# Editing a minibinder against a phage XkdN-like protein

Near the C-terminus of the target, a phage XkdN-like protein, a helix presented a phenylalanine that the binder surrounded with side chains from two helices and the loop between them.

Target sequence, possibly one domain of the protein: MTIKKEYNVNDFLAENVKQERLTKEIKITGYKEPFVIQSITSEEFDQLQKQATSRMISKKTYQEVEKSDSNKFTDLLIEKSVVVPNLHDEKLQKSWGCIAEPAKMLRKMIAKAGEYGDLLEAISEISGFDADKLSNFVEIAKN

Starting minibinder, 64 residues long: MLEEAKRKMDKLYKRFPKSKSVIFLYYIFTSLFDLSKENSPFFDSLSENSKRFFRRLVRVLLEL

Co-folded model of the target and the binder:
């Protein structure tokens, strides 16, 4: 087997690469049509993480510390990932009494906590994060 | 136990704070853990695929 020594950069130019998201339909109780989710990108993950992270001054040490809010992260994740229904639709928000609060609205729209969990699992799957990703880190951390 | 798995997840997050895989799964597991504490029948209400995912997370974490 011969390792290729050269490549054509034109194969990687933005204009020659079509990037599409993975999508998945998720049936939610009470709705005639399924919800549709999309995968998140690496850049979107970074943005959501920054939004879910606060910097504060510890009263004990007077040093800056970072505080992560997992519920805020997952709310932002679902808001970015759910493409049907459009959570920013004004008519939809008005009907649920949640103007400019799409994550709060979605939690009202999905009455069963298990189905909200199913949504988080599905987003993880199509975004390429599975439980086996932790196995190597667990092996390293054993000691 | 689910609570032990949560402590192990916290430990991994502290040890590997720059791994996107650890960070993402930390957020997902923590949210699922909180849902399970707020909703007594939560686990039973998950789809089979979600139950499998959650159980695998717990199993892997408890190896630590």
């Amino acid at each position: 087997m011969t390792i290729k020594k050269e490549y054509n950069v034109n194969d990687f130019l933005a204009e020659n690469v079509k990037q599409e998201r993975l999508t998945k339909e998720i049936k939610i109780t009470g709705y005639k049509e399924p919800f549709v989710i999309q995968s998140i990108t690496s850049e979107e993950f970074d943005q959501l993480q920054k939004q879910a992270t606060s910097r504060m001054i510890s009263k004990k040490t007077y040093q800056e510390v970072e505080k992560s809010d997992s519920n805020k992260f997952t709310d932002l994740l679902i808001e970015k990932s759910v493409v049907v229904p459009n959570l920013h639709d004004e008519k939809l928000q008005k009907s649920w009494g949640c103007i400019a609060e799409p994550a709060k609205m979605l939690r009202k729209m999905i009455a069963k906590a298990g189905e909200y969990g199913d949504l988080l699992e599905a987003i993880s799957e199509i975004s390429g994060f599975d439980a086996d990703k932790l196995s190597n880190f667990v092996e390293i951390a054993k000691n | 136990m689910l609570e032990e798995a949560k402590r192990k997840m916290d430990k991994l997050y502290k040890r590997f704070p720059k791994s996107k895989s650890v960070i993402f799964l930390y957020y997902i597991f923590t949210s699922l853990f909180d849902l399970s504490k707020e909703n007594s029948p939560f686990f039973d209400s998950l789809s089979e695929n979600s139950k499998r995912f959650f159980r695998r997370l717990v199993r892997v974490l408890l190896e630590l």

That phenylalanine was the target's F137. The binder's helix 2 ran from there across the site, meeting target F45, F73 and F129. Helix 3 lay against target A113 and G114, while helix 4 followed the target from D118 to K142.

All structures and effects here were computed, not measured, with each effect reflecting how a prediction model rated the interface. Each mutant was made from and compared with the best design so far, called the parent.

## 1. R15L

R15L was predicted to be harmless, and the parent stayed. In helix 1, the arginine had rested against target A141 and hydrogen-bonded to its backbone. Leucine kept the packing but could not make the bond, which suggests that this bond at the rim of the site contributed little.

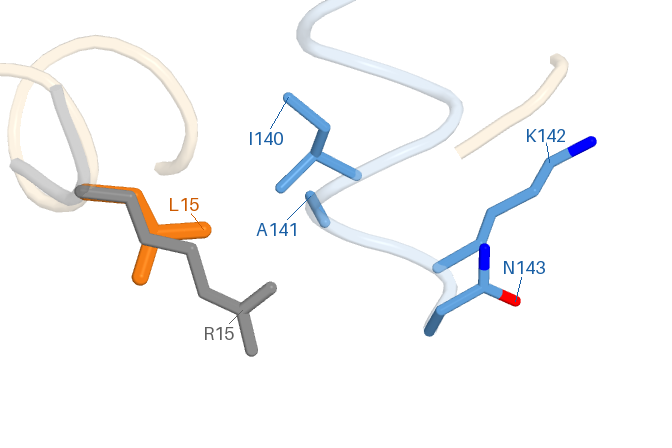
R15L beside target I140, A141 and K142, with the old side chain gray, the new one orange and target residues blue. Throughout, dashed lines are the polar contacts of just the one model drawn; a bond that most other predictions lack is treated as absent in the text.

## 2. S45Q+L57I

Predicted affinity increased with S45Q+L57I, and this mutant became the parent. In helix 3, serine had hydrogen-bonded to the backbone of target G114. The longer glutamine kept that bond, added one to the backbone of A113 and leaned against K112. Position 57, in helix 4, touched target A131 as either leucine or isoleucine. Glutamine's reach is a plausible explanation, although neither edit was tested alone.

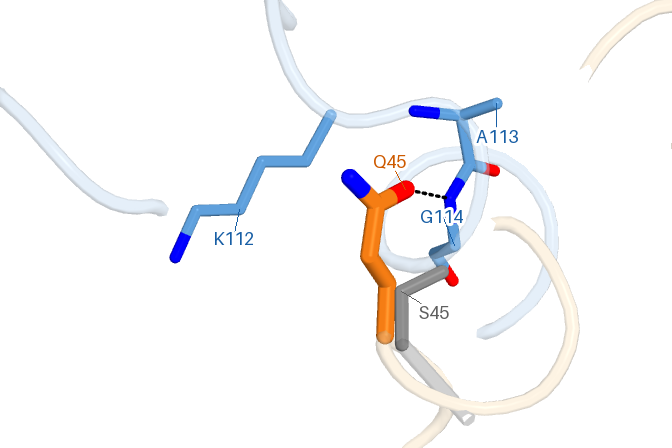
S45Q beside target K112, A113 and G114.

## 3. S19A+F53I

S19A+F53I was predicted to destabilize the complex greatly and was discarded. In the parent, the loop residue S19 had touched target F137, and the F53 ring in helix 4 had covered target E121 and S124. Both edits made side chains smaller and may have removed useful packing. The mutant could not be placed reliably on the target, however, so its contacts remained unknown.

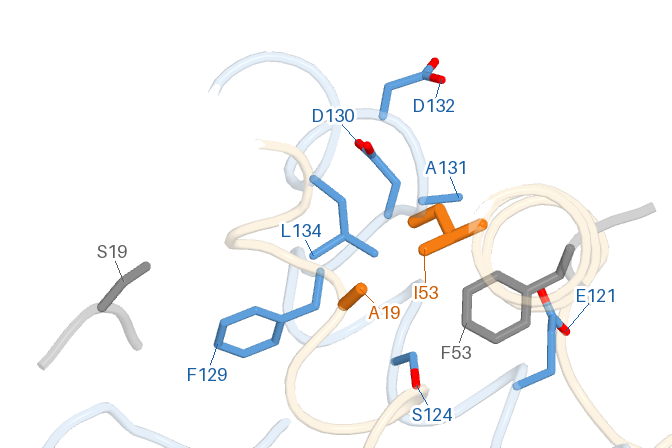
S19A+F53I laid onto the parent's pose, with target E121, S124, F129 and L134.

## 4. V22L+Y27Q+F42S+L64M

With V22L+Y27Q+F42S+L64M, predicted affinity decreased sharply, so the parent was retained. In helix 3, F42 had covered target A113, G114 and G117, a patch that serine only grazed. In helix 2, Q27 gained hydrogen bonds to target Q49, S68 and S70, but the binder's nearby S31 lost its hold on target S70 and T74.

Binder L22 still met target F137, and the terminal M64 added target V138. Losing the F42 ring or the S31 contacts may have mattered, but the edits' effects could not be separated.

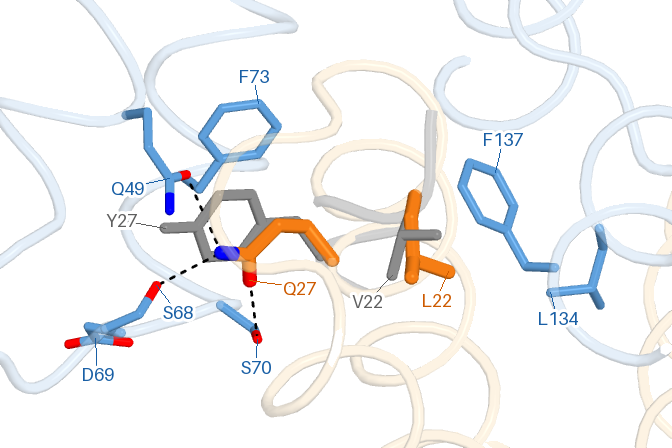
Y27Q and V22L with target Q49, S68, S70, F73 and F137.

## 5. R15W+F24Y+D34N+L46K

R15W+F24Y+D34N+L46K was predicted to be very harmful and was dropped. In helix 2, Y24 retained phenylalanine's contacts and added a hydrogen bond to target S124, while position 34 stayed peripheral. The loop residue L46 had lain over target G114 and G117, but lysine found no stable partner there. Neither did W15 in helix 1. Uncovering the glycines or burying a hydroxyl among hydrophobic residues could each have been costly.

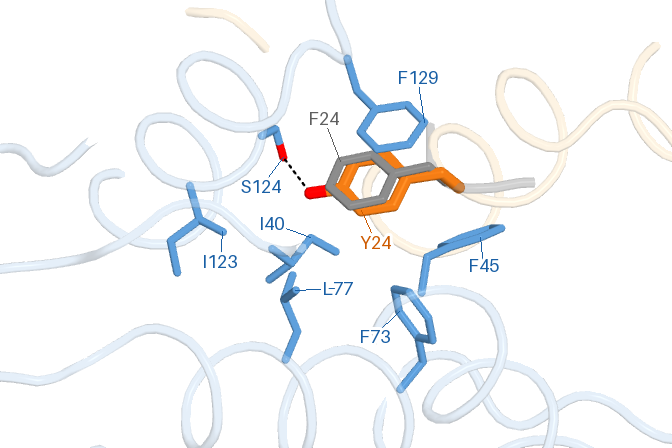
F24Y among target F45, F73, L77, S124 and F129.

## 6. R15W+K20W

Predicted affinity decreased for R15W+K20W, and neither edit was kept. At the start of helix 2, K20 had formed a salt bridge with target D46 and a hydrogen bond with S42 while lying against F45. Tryptophan touched target S42 and F45 but made neither polar interaction. Since the parent's R15 only brushed the target, the lost lysine seems the likelier cause, though W15 was not ruled out.

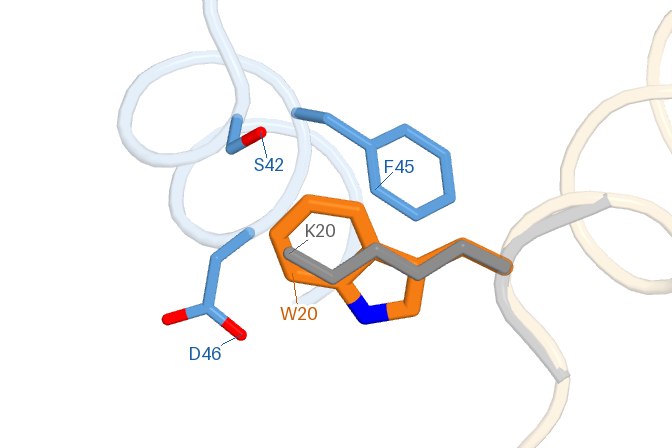
K20W beside target S42, F45 and D46.

## 7. Y27H

Y27H was predicted to stabilize the complex and was carried forward. Midway along helix 2, tyrosine had packed against target Q49, S68, S70 and F73. Histidine stayed against S70 and F73 and hydrogen-bonded to Q49 and S70. The binder's Y13 also gained a bond to target Q49.

A compact polar ring seems to suit this partly polar, partly aromatic surface. Glutamine had made similar bonds in mutant 4, but the accompanying edits obscured their value.

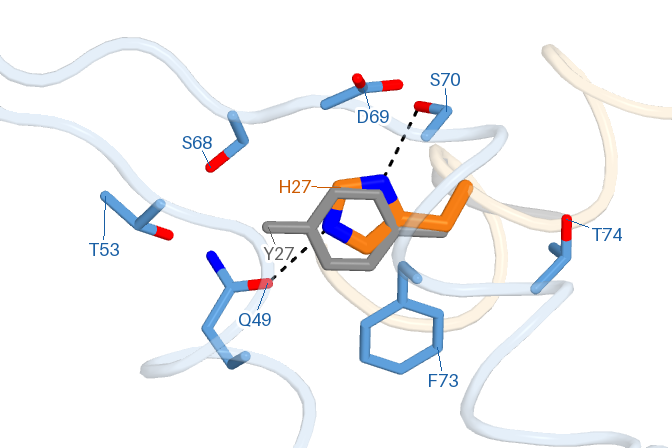
Y27H among target Q49, S68, S70 and F73.

## 8. S21E

S21E left predicted affinity about the same and was not adopted. Early in helix 2, serine had only skimmed target F129, K133, L134 and F137. Glutamate reached K133, but despite their opposite charges the two simply packed together, with no salt bridge.

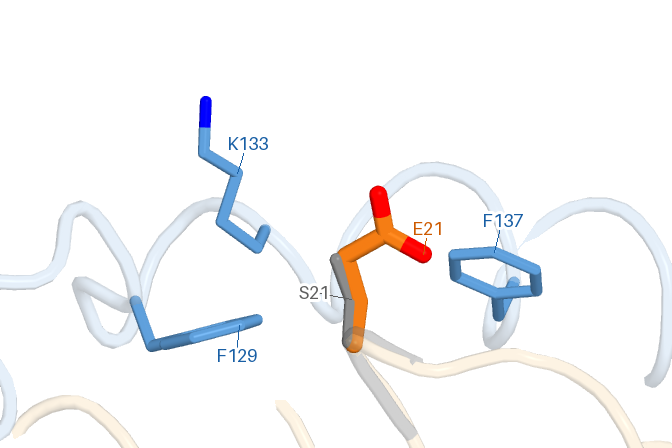
S21E near target F129, K133 and F137.

## 9. K20S+F24I+L32V+F42D

A large decrease in predicted affinity followed K20S+F24I+L32V+F42D, and the parent stood. Along helix 2, S20 lost lysine's links to target S42 and D46, I24 no longer reached target F73, and V32 fell short of target G117 and L120. In helix 3, D42 held only target A113. Every edit shortened a contacting side chain, so the damage may have been spread across the interface.

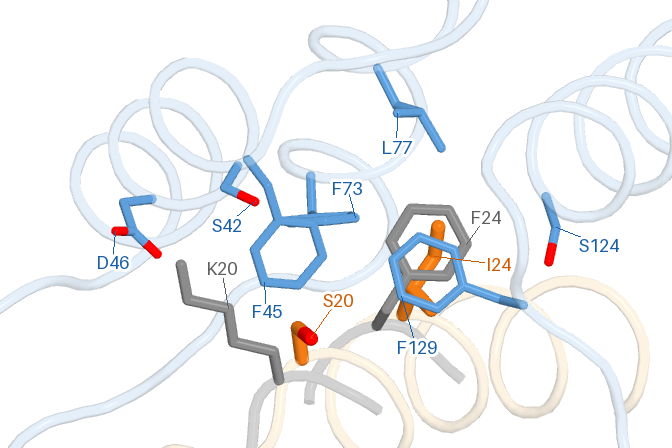
F24I and K20S with target S42, F45, D46, F73 and F129.

## 10. E63H

E63H was predicted to be harmless but was not kept. Near the end of helix 4, glutamate had sat close to the like-charged target E139, with a backbone hydrogen bond to K142. Histidine removed that charge pairing and packed against V138 and K142. The bond disappeared, though, as did some packing by binder L32, V60 and L64, so gains and losses may have cancelled.

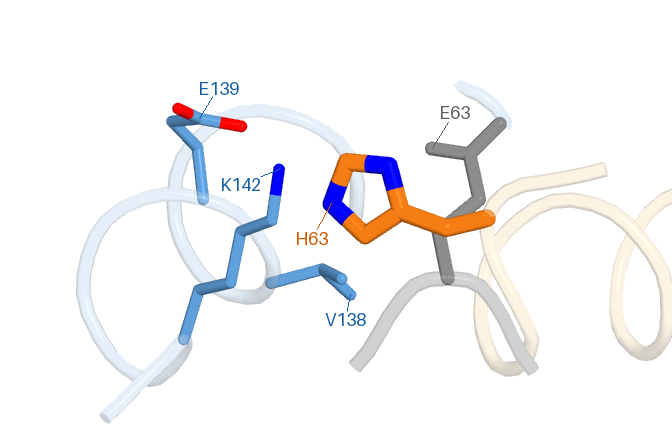
E63H beside target V138, E139 and K142.

## 11. S31N

Predicted affinity hardly moved with S31N, leaving the parent in place. In helix 2, serine had hydrogen-bonded to target N71, T74 and the backbone of S70. Asparagine preserved the bonds to T74 and S70 but missed N71. One small polar side chain apparently stood in adequately for another.

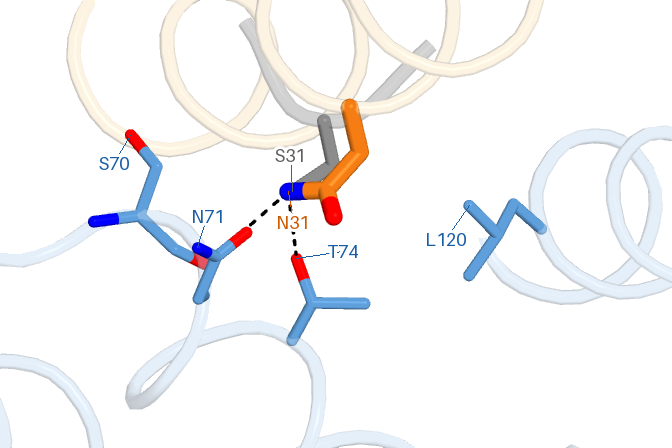
S31N near target S70, N71, T74 and L120.

## 12. R15K+S31V+N49S+V60I

R15K+S31V+N49S+V60I was predicted to be helpful, and all four edits passed into the new parent. V31 traded serine's hydrogen bonds for packing against target S70, T74 and L120. In helix 4, S49 bonded to target E121, which asparagine had scarcely reached. The other edits were conservative: K15 kept the bond to the backbone of target A141, and I60 stayed on target L134 and V138.

Valine's nonpolar contact and serine's new bond are both reasonable explanations, but neither was isolated.

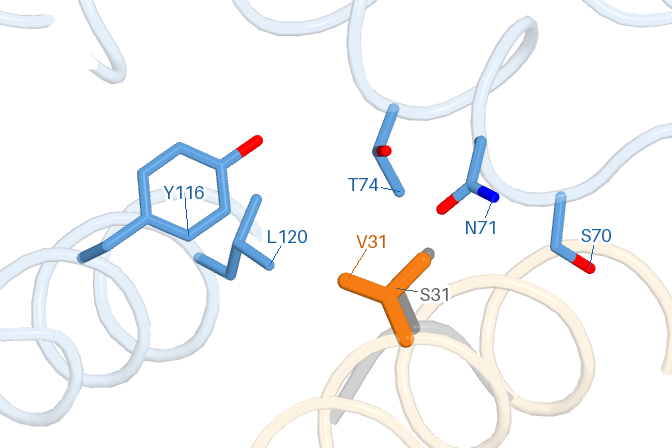
S31V with target S70, T74, Y116 and L120.

## 13. S50A

S50A was predicted to be neutral, so serine stayed. Its hydroxyl, early in helix 4, had hydrogen-bonded to target D118. Alanine gave up that bond while still fitting against D118 and E121. The bond may have been dispensable because the binder's S47 also engaged target D118.

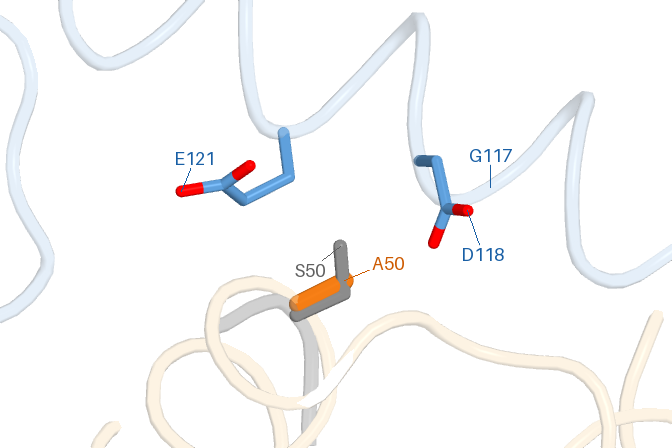
S50A beside target G117, D118 and E121.

## 14. F24L

F24L was predicted to destabilize the complex and was rejected. Phenylalanine had extended from helix 2 into a pocket formed by target F45, F73, L77, S124 and F129. Leucine reached only F45 and S124, and the more distant bond from binder S49 to target E121 also vanished. This single edit suggests that being hydrophobic was not enough: the side chain also had to span the pocket.

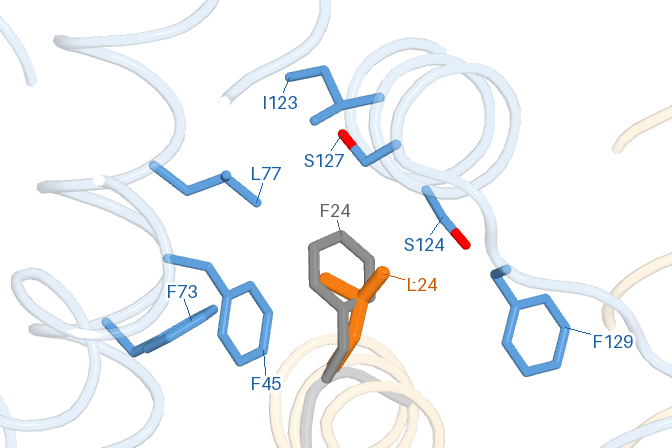
F24L among target F45, F73, L77, S124 and F129.

## 15. F24W

With F24W, predicted affinity was essentially unchanged, and phenylalanine was retained. Tryptophan lost contact with target F73 but reached I40, I123 and S127 and hydrogen-bonded to S124. The pocket apparently had room for a larger aromatic ring, although the extra contacts brought no clear advantage.

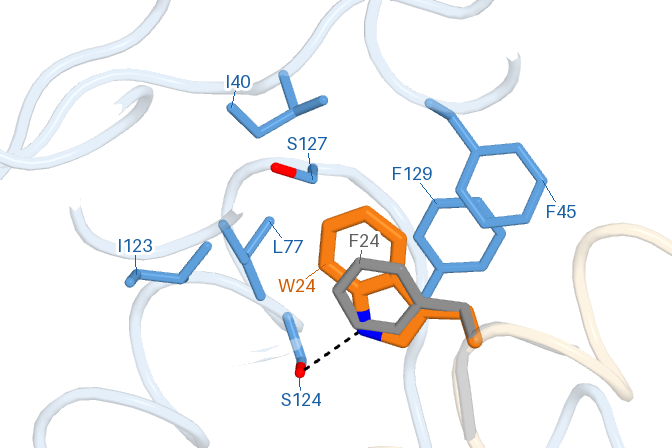
F24W among target I40, F45, I123, S124, S127 and F129.

## 16. S21L

S21L was predicted to be harmless, and the parent remained. Leucine settled against target F129, K133 and F137, which serine had only brushed. Meanwhile, binder L25 lost target F129, and binder R56 lost its packing against target A131. Together with S21E, this suggests a tolerant position where added contact counted for little.

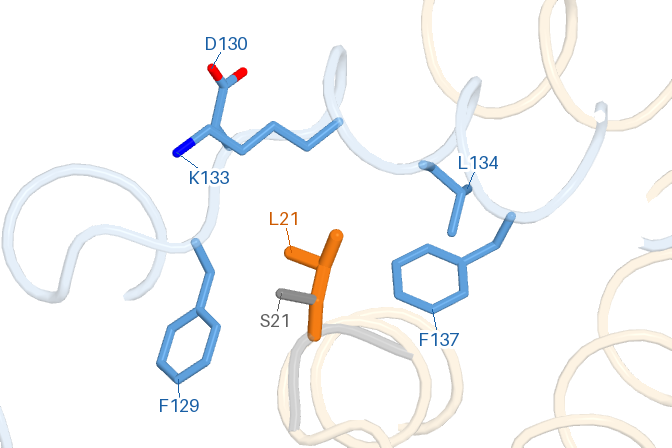
S21L near target F129, K133, L134 and F137.

## 17. Q45T+S49K+S50G+I57M

Q45T+S49K+S50G+I57M made little difference to predicted affinity and was set aside. In helix 3, T45 kept target K112 and G114 but lost the bond to A113. In helix 4, K49 exchanged a hydrogen bond to target E121 for a salt bridge with E125, while approaching the target's like-charged K24. Binder G50 largely let go of target D118 and E121, and M57 added target L134. These trades may have offset one another.

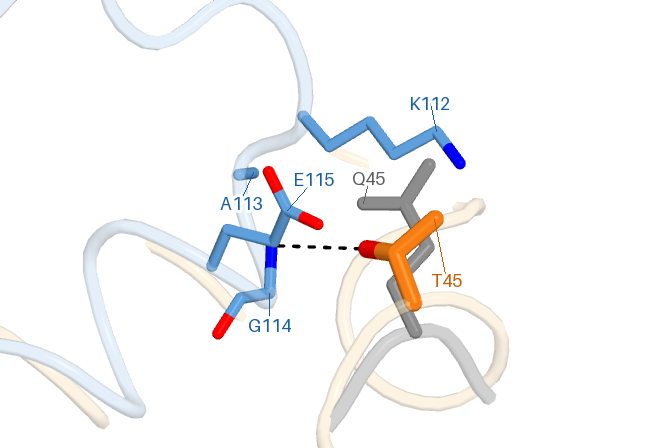
Q45T beside target K112, A113 and G114.

## 18. F16Y+F24A

F16Y+F24A was predicted to be harmful and went no further. Binder A24 still touched target F45 and F129, but its methyl group could not reach F73, L77 or S124. In the loop after helix 1, Y16 kept target F137 and lost I140. An underfilled pocket would agree with F24L, although F16Y may have contributed.

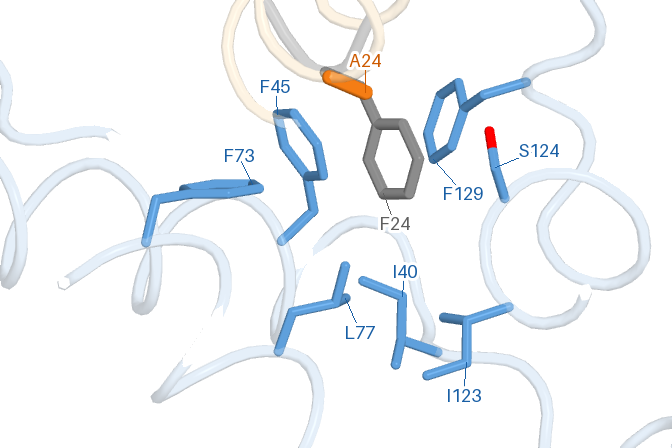
F24A among target F45, F73, L77, S124 and F129.

## 19. L12S

Predicted affinity decreased with L12S, so leucine stayed. From helix 1, it had pressed against target F137 and V138, whereas serine made no lasting contact. A short polar side chain was probably a poor cover for this hydrophobic face of the target's last helix.

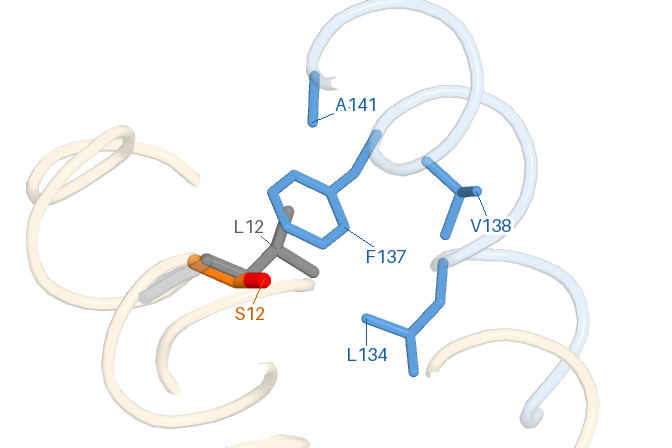
L12S near target L134, F137, V138 and A141.

## What this target wants from a binder

The best design was mutant 12, which carried R15K+Y27H+S31V+S45Q+N49S+L57I+V60I and had much higher predicted affinity than the starting design.

Final sequence: MLEEAKRKMDKLYKKFPKSKSVIFLYHIFTVLFDLSKENSPFFDQLSESSKRFFRRIVRILLEL

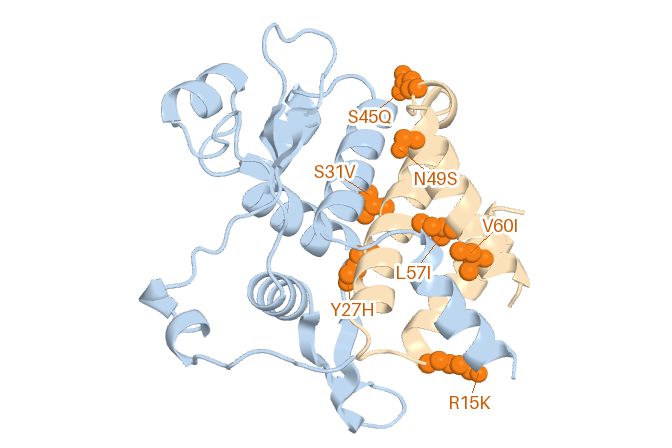
The final complex, with the target pale blue, the binder pale orange and side chains that differ from the start shown as orange spheres.

The predictions favored a large aromatic side chain, phenylalanine or tryptophan, at binder position 24 to fill the pocket around target F45, L77 and F129. They also favored hydrophobic leucine at 12 against target F137 and V138, and histidine at 27, combining ring packing with hydrogen bonds to target Q49 and S70. Single edits supported each of these preferences.

Combined edits gave less certain support for lysine at 20 beside target D46, valine at 31 against target T74 and L120, glutamine at 45 along the target backbone, and serine at 49 beside target E121. They also pointed toward keeping bulky nonpolar residues at binder positions 42, 46 and 53, the first two covering the target's glycine patch.

Binder positions 21, 50 and 63 tolerated the substitutions tried, and neither an extra contact nor a lost hydrogen bond reliably changed the outcome. The predictions argued against shrinking position 24, putting a small polar residue at 12, or stripping several large contacting side chains at once.